Interviewer: What surface does the binder cover on this target, an archaeal Roadblock/LAMTOR2 domain-containing protein?

Designer: A helical face with acidic, aromatic and small side chains, plus neighbouring loops. The binder, a 94-residue minibinder, lays a sheet of strands across it. All structures and rankings here are computed, and none reflects a measured affinity.

Interviewer: The target sequence is: MIERTAEVSQKAVERINKLLKEENYPGNIDILLIDRFGNLVAQRIRYSDIEEAMESTFTLIASCNTISKTFAQGDATECIIRGEKGYIIAVEVEPTILVAAGIPDRQLGIMLQRLRSTAKKIKKIIEEDAMEKVTV

The starting binder is: MRKRPSRRTRRQVEEALAHLRSRGYRLLNRRTTDAGNVRLAFRHERTGDEIFIFLHRDPRRPGKIYHIRPDGYAPLELTNRTIEEAVEELERLQ

Here is the predicted structure of the unmutated complex.
């Protein structure tokens, strides 16, 4: 018996993209959502190399999980990186990862709360999608 | 989809599919990006270990392979090595 691998359906992707547009994050903040395989689910990124952003995000999450497990804290749920020009926040929304980049120091706390709220909404969409697959 | 994978990248995909199957892996996901890059994900039928392979259309950008286990991961670039060589190296390191 082969266990089904969770993937975000196209219907769920469309709902998530609509949600991200409605969330109306500030224009200076780049948003990226990838699935567990590193595939693009949603993005609003101003710079041209989306492929590098996707691959870098995949690598980041893999490293964060390894470090968190090494210190007996389980899987990583959030990662905050302070770069020279701003913050990057990655929030796990199993089986996806939501990333916001370009956050200025003064916006960090508010943006973290907004991202957690958005992540909960994405989680609901993904859970509803998964339940539809089971009942069909 | 705007670009197709290159002939070299398509050959690398076929090599990965054949080699990883021979080592007990099952394909979980295959996706071609708009740039013509290919992402592959595999899971070992017995151990549950996963291998992710990112192949680039541009031959000047080396591909990447990741071996992921519950207790950690190991990345490797495909510079001057085949997918077969990379998989063997990653499995030996684990």
């Amino acid at each position: 018996m082969i266990e089904r691998t969770a993937e975000v359906s196209q219907k769920a992707v469309e709902r998530i993209n609509k949600l991200l547009k409605e969330e109306n994050y500030p224009g200076n903040i780049d948003i990226l959502l990838i699935d567990r395989f590193g595939n693009l689910v949603a993005q609003r990124i101003r710079y041209s190399d989306i492929e590098e952003a996707m691959e870098s995000t995949f690598t980041l999450i893999a490293s964060c999980n390894t470090i968190s497990k090494t210190f007996a804290q389980g899987d990583a749920t959030e990662c905050i990186i302070r770069g020279e020009k701003g913050y990057i926040i990655a929030v796990e929304v199993e089986p996806t990862i939501l990333v916001a980049a370009g956050i200025p120091d003064r916006q960090l706390g508010i943006m973290l709360q907004r991202l957690r709220s958005t992540a909960k909404k994405i989680k609901k969409i993904i859970e509803e999608d998964a339940m539809e697959k089971v009942t069909v | 989809m705007r670009k197709r994978p290159s002939r070299r990248t398509r050959r690398q995909v076929e090599e990965a599919l054949a080699h990883l199957r021979s080592r007990g892996y099952r394909l979980l996901n295959r996706r071609t990006t708009d740039a013509g890059n290919v992402r592959l994900a595999f899971r070992h039928e017995r151990t549950g270990d996963e291998i992710f392979i990112f192949l680039h259309r541009d031959p000047r950008r080396p591909g990447k392979i990741y071996h992921i286990r519950p207790d950690g991961y190991a990345p490797l670039e495909l510079t001057n090595r085949t997918i077969e060589e990379a998989v063997e190296e990653l499995e030996r390191l684990q």

What does the binder mutation Arg43Lys do?

Designer: It ranks about level with the start, so arginine stays. On the second strand, Arg43 only grazes the target's Glu3, and lysine finds no lasting partner. There seems to be little contact to lose.

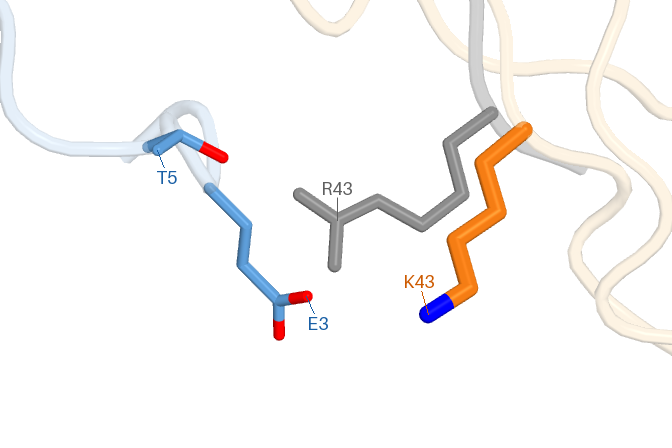
Arg43Lys near target Glu3 and Thr5, with the old side chain gray, the new one orange and target residues blue. Only one of the repeated predictions is pictured each time, with dashes for its possible hydrogen bonds; a bond that most other predictions lack is treated as absent in the text.

Interviewer: And Tyr73Phe/Pro75Leu?

Designer: That variant ranks better and becomes the best design so far. Both positions are on the fifth strand. Phe73 still rests against the target's Ala62 and Ser63, giving up tyrosine's hydrogen bond to Ser63, while neither residue at 75 holds a steady contact. Elsewhere, binder Arg31 gains a salt bridge to target Glu7, and binder Arg39 and Tyr66 settle against target Asn39 and Thr59, respectively. The sheet may sit better, but neither mutation can take the credit alone.

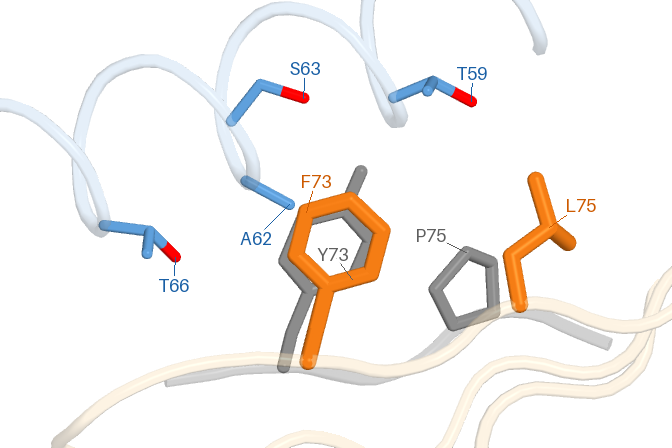
Tyr73Phe/Pro75Leu with target Thr59, Ala62, Ser63 and Thr66.

Interviewer: With those carried forward, how does Arg31Ser/Arg43His fare?

Designer: The ranking is essentially unchanged, and neither mutation is kept. On the first strand, Ser31 trades arginine's salt bridge with target Glu7 for a hydrogen bond to target Asn39, which loses its packing with binder Arg39. His43 has no steady contact, but removes a positive charge that here lies near the target's Arg36. Gains and losses may cancel.

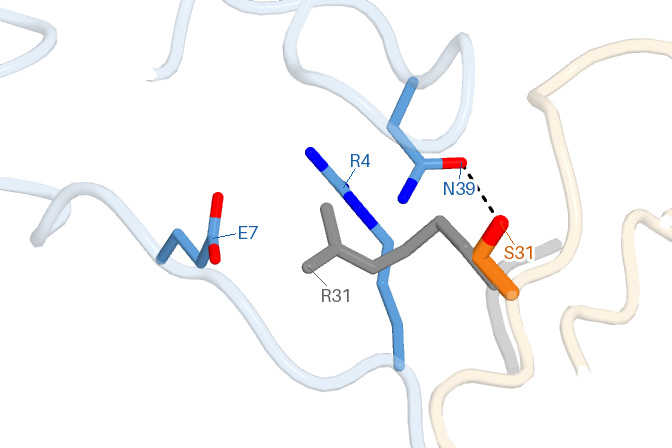
Arg31Ser with target Arg4, Glu7 and Asn39.

Interviewer: What about Lys64His?

Designer: It ranks worse than the best design so far. Lys64, on the fourth strand, forms a salt bridge with the target's Glu55, which histidine hardly reaches. Being shorter and mostly uncharged, histidine is probably a poorer partner for that carboxylate.

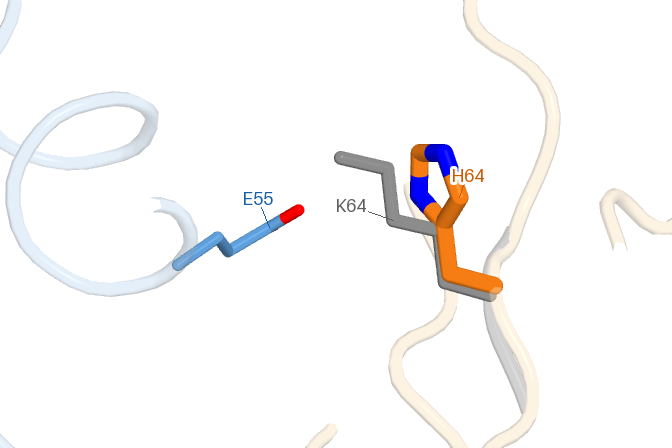
Lys64His with target Glu55.

Interviewer: How does Tyr66Leu compare?

Designer: It ranks far lower. Tyr66, also on the fourth strand, lies against the target's Phe58 and Thr59 and hydrogen-bonds to the threonine. Leucine keeps only the Phe58 contact. The binder also loses Arg31's bridge to Glu7, Pro70's backbone hydrogen bond to target Lys69, and Phe73's contact with Ala62. Tyrosine's ring and hydroxyl may therefore help position the whole sheet.

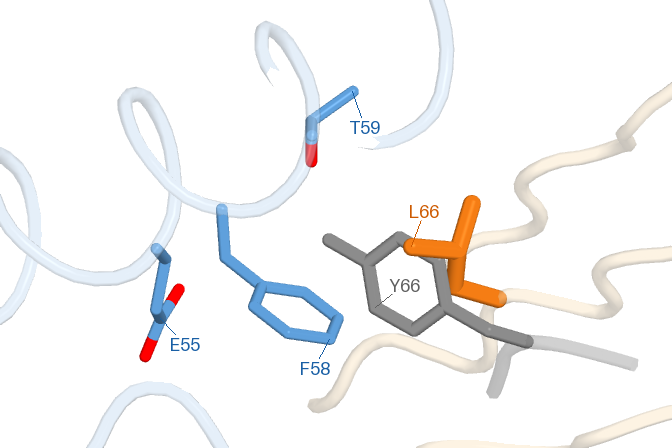
Tyr66Leu with target Glu55, Phe58 and Thr59.

Interviewer: What happens with His56Ile?

Designer: This one ranks lower. From a binder loop, His56 leans on the target's Glu55 and hydrogen-bonds to it. Isoleucine merely brushes the glutamate and has no side-chain donor to offer, which likely explains the drop.

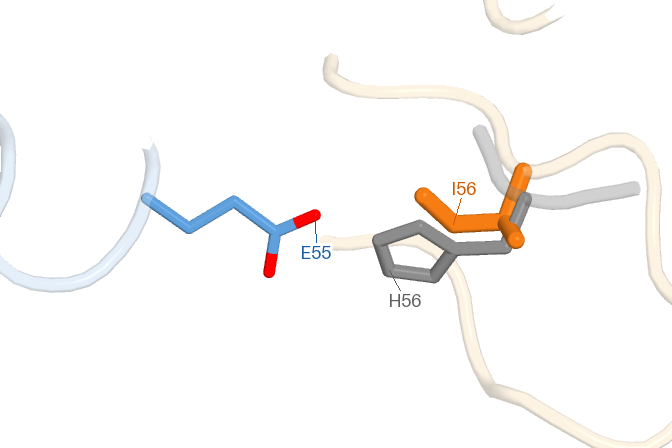
His56Ile with target Glu55.

Interviewer: And the pair Arg39Ala/Phe52Leu?

Designer: It ranks far worse, and the prediction cannot place the binder reliably. Beforehand, Arg39 on the second strand bridges to the target's Glu51 and Glu55, hydrogen-bonds to its Gly38 backbone and touches its Asn39. Phe52, on the third strand, meets the target's Phe37 and Phe58. The variant removes both a charge and an aromatic ring, and I cannot say which matters more.

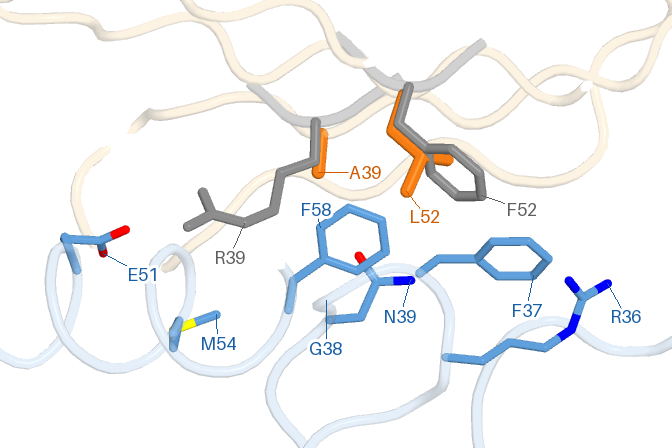
Arg39Ala/Phe52Leu with target Arg36, Phe37, Gly38, Asn39, Glu51, Met54 and Phe58.

Interviewer: What does Tyr66Lys give?

Designer: A far lower rank, with no trustworthy arrangement of the complex. Lysine puts a flexible, charged chain where tyrosine covers the target's Phe58 and bonds to Thr59. Together with the leucine result, this suggests the site favors a ring carrying a polar tip.

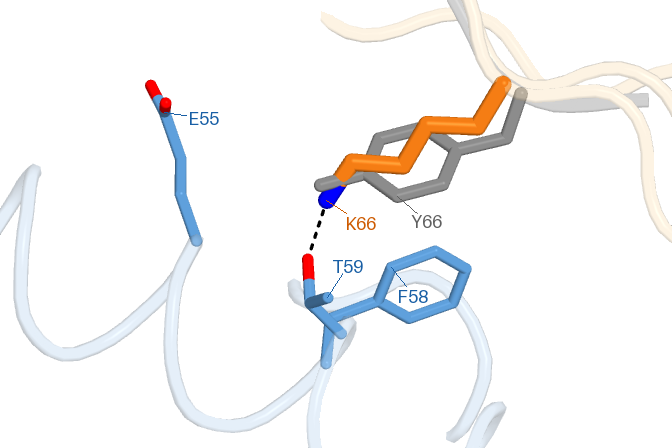
Tyr66Lys with target Glu55, Phe58 and Thr59.

Interviewer: How about Phe73Arg?

Designer: The variant ranks much worse. Arginine hydrogen-bonds to the target's Ser63 but gives up the ring's packing against Ala62 and Ser63. The binder's Arg31 bridge to Glu7 and Arg39 contact with target Asn39 also disappear. Covering these small helix residues apparently matters more than bonding to the serine.

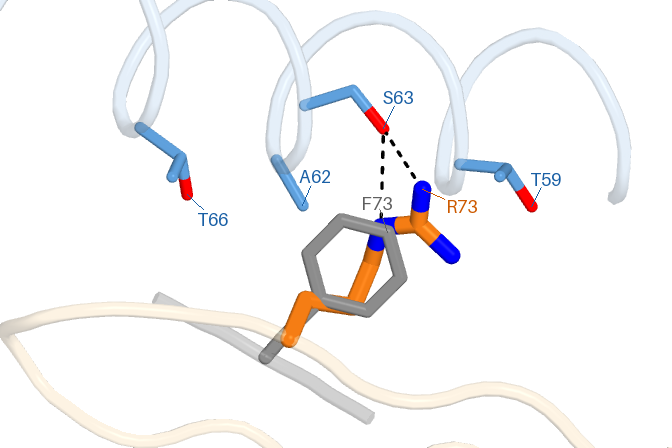
Phe73Arg with target Thr59, Ala62, Ser63 and Thr66.

Interviewer: Where does Asn29Ile come out?

Designer: It ranks far below the best design so far. Asn29, on the first strand, sits against the target's Phe37 and hydrogen-bonds to its Asn39. Isoleucine preserves the Phe37 contact but cannot make that bond, and binder Arg39 also comes away from Asn39. The amide seems to help organize this polar patch.

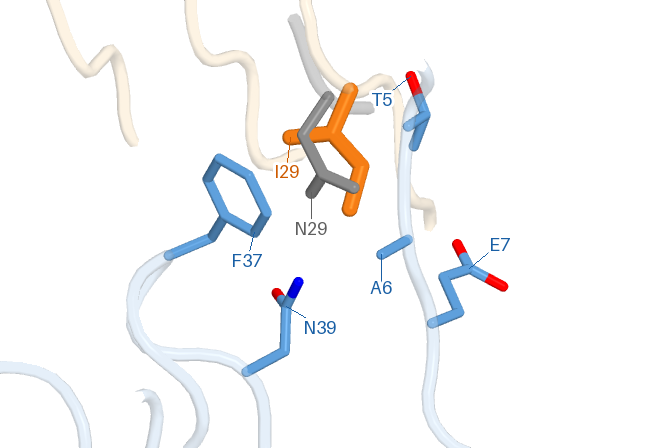
Asn29Ile with target Thr5, Ala6, Glu7, Phe37 and Asn39.

Interviewer: And Thr33Ser?

Designer: It ranks higher and is carried forward. This first-strand position keeps its hydrogen bond to the target's Glu51, while losing the methyl group and its packing against that glutamate. Binder Arg39 gains contact with target Gly38. Perhaps the smaller residue lets the sheet settle while retaining the useful hydroxyl.

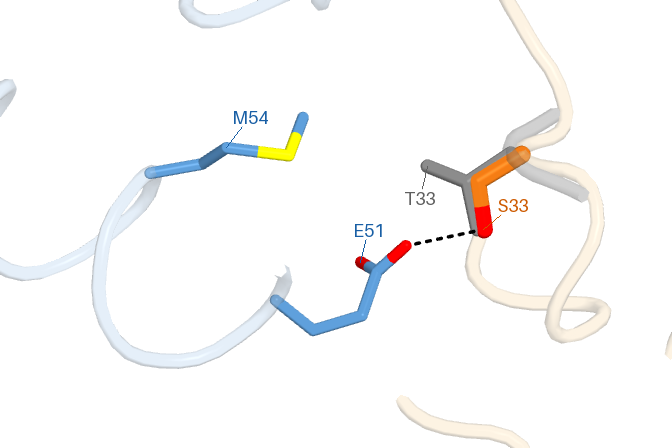
Thr33Ser with target Glu51 and Met54.

Interviewer: What is the result of Ala41Tyr?

Designer: It ranks far worse than the new best design so far. Both residues touch the target's Phe37 from the second strand. With tyrosine, though, binder Leu28 loses Phe37, and binder Ser33 and Ala35 lose Glu51. Salt bridges appear from binder Arg39 to Glu55 and from binder Arg61 to target Asp49, without making up the difference. The large ring probably crowds Phe37 and shifts the binder.

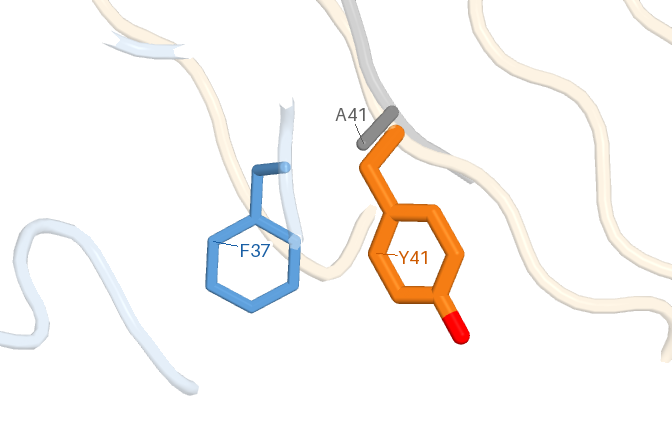
Ala41Tyr with target Phe37.

Interviewer: How does Leu28Tyr/Ile68Val do?

Designer: That pair ranks much lower. On the first strand, Tyr28 keeps leucine's contact with target Phe37 and adds a hydrogen bond to target Arg36. On the fourth, the shorter Val68 loses isoleucine's contact with Phe58. The binder also loses Asn29's bond to target Asn39, Arg31's bridge to Glu7 and Ala35's contact with Glu51. Extra bulk may displace the first strand, but the mutations are not separated.

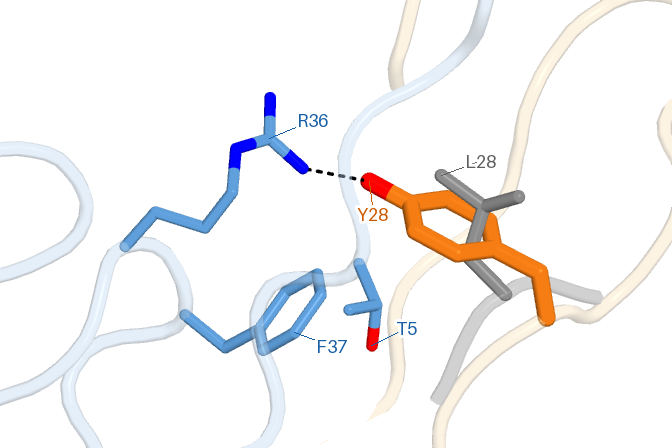
Leu28Tyr with target Thr5, Arg36 and Phe37.

Interviewer: And Arg31Met/Ile68Val?

Designer: It ranks worse. Met31 still lies against target Asn39 but has no charge for Glu7. Val68 again misses Phe58, and binder Arg39 loses its packing on Gly38. I would not simply blame the lost salt bridge, since the Ser31 variant lacks it too and holds its rank. Ile68Val appears in both of these lower-ranking pairs, but not alone.

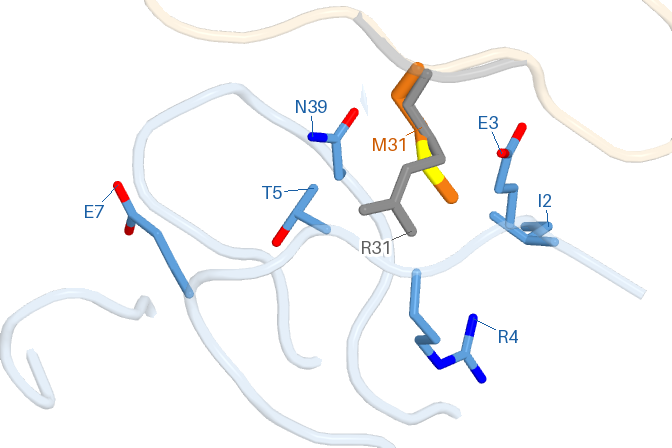
Arg31Met with target Ile2, Glu3, Arg4, Thr5, Glu7 and Asn39.

Interviewer: What comes of Leu75Phe?

Designer: It ranks about the same, so leucine stays. Either side chain only skims the target's Thr59. The binder gains bridges from Arg26 to Glu3 and from Arg61 to Asp49, and Phe73 reaches Thr59, while Ser33 and Ala35 lose Glu51. These shifts may offset each other.

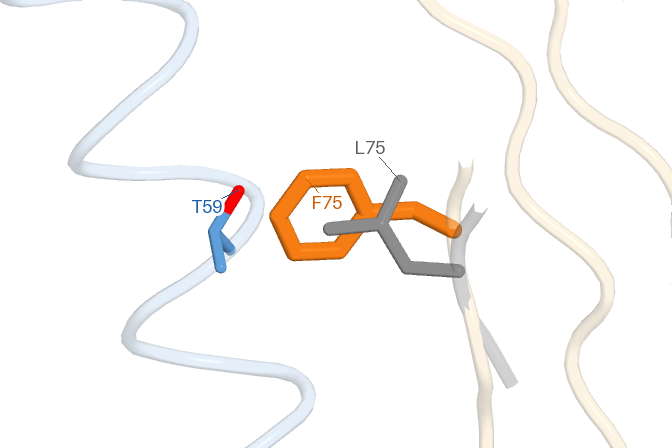
Leu75Phe with target Thr59.

Interviewer: How does Asn29Ala/Tyr66Leu compare?

Designer: It ranks far lower, and the binder's placement becomes uncertain. Alanine removes the amide that, in the best design so far, hydrogen-bonds to the target's Glu7 and Asn39 beside Phe37. Leucine removes the hydroxyl that bonds to Thr59. Tyr66Leu already ranks far worse alone, so the alanine's share is unknown.

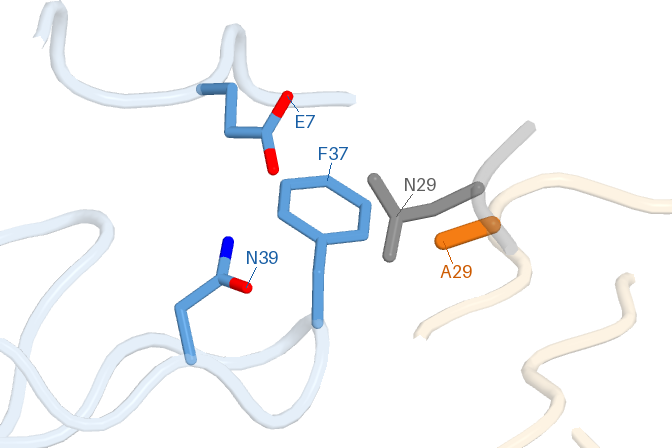
Asn29Ala with target Glu7, Phe37 and Asn39.

Interviewer: What about Phe54Ile?

Designer: This variant ranks better and becomes the best design so far. On the third strand, Phe54 touches the target's Glu55 and Phe58, whereas isoleucine touches only Glu55. Binder Ile68 loses Phe58 as well. The contacts don't explain the gain, though a branched residue suits a strand and might ease crowding.

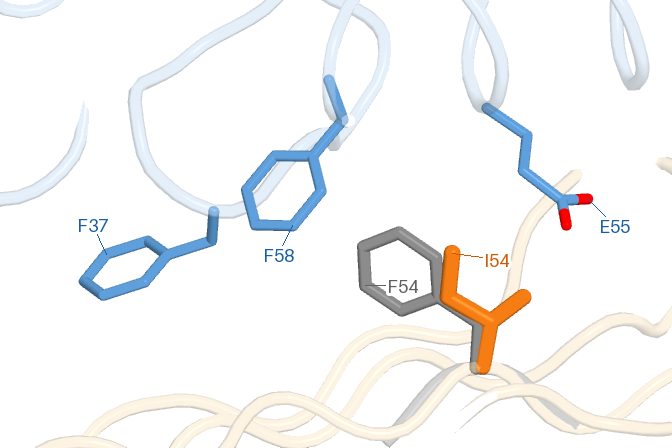
Phe54Ile with target Phe37, Glu55 and Phe58.

Interviewer: And Asn29Pro?

Designer: It ranks far worse, with no dependable model of the bound state. Proline cannot reproduce asparagine's hydrogen bonds to the target's Glu7 and Asn39, and it may distort the strand beside Phe37. As with isoleucine, losing the amide is a plausible cause.

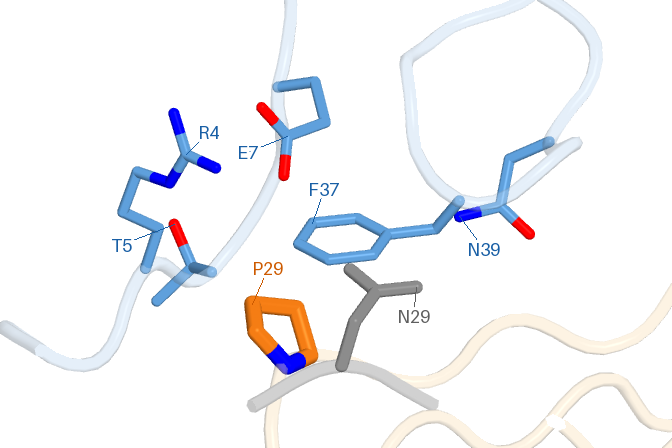
Asn29Pro with target Arg4, Thr5, Glu7, Phe37 and Asn39.

Interviewer: Which design is best overall?

Designer: The one carrying Thr33Ser/Phe54Ile/Tyr73Phe/Pro75Leu. It ranks far better than the start, and its predicted interface is confident.

Its sequence is: MRKRPSRRTRRQVEEALAHLRSRGYRLLNRRTSDAGNVRLAFRHERTGDEIFIILHRDPRRPGKIYHIRPDGFALLELTNRTIEEAVEELERLQ

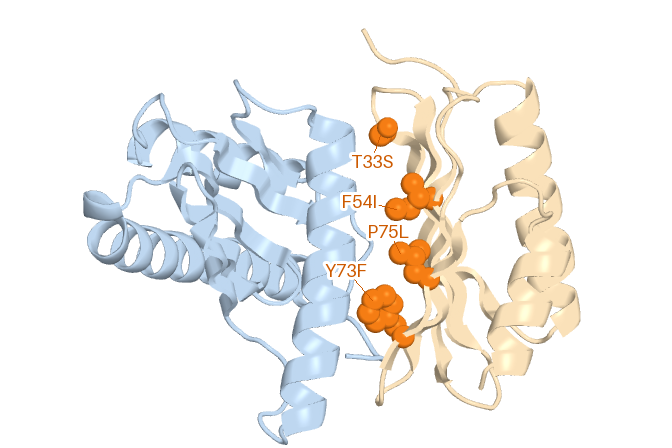
The final complex, with the target pale blue, the binder pale orange and side chains that differ from the start as orange spheres.

Interviewer: What does this target want from a binder?

Designer: The predictions favor a closely fitted nonpolar centre with polar partners around it. Binder Leu28, a small Ala41 and Phe52 surround the target's Phe37. Phe52 and Tyr66 cover its Phe58, with the tyrosine hydroxyl reaching Thr59, and Phe73 covers Ala62 and Ser63.

For the acidic patch, they favor donors and positive charge: binder Ser33, Asn37 and Arg39 at target Glu51, and His56 and Lys64 at Glu55, with a compact Ile54 alongside. Binder Asn29 supplies an amide for target Glu7 and Asn39. Some of these, including Leu28, Asn37, Arg39 and Phe52, are not tested individually. Positions 43 and 75 look more tolerant, even though Arg43 bridges to target Glu3 in the final model.

The predictions argue against bulk at 41, a nonpolar residue at 29 or 56, histidine at 64, leucine or lysine at 66, and arginine at 73. A new hydrogen bond or salt bridge is not enough when the surrounding fit suffers.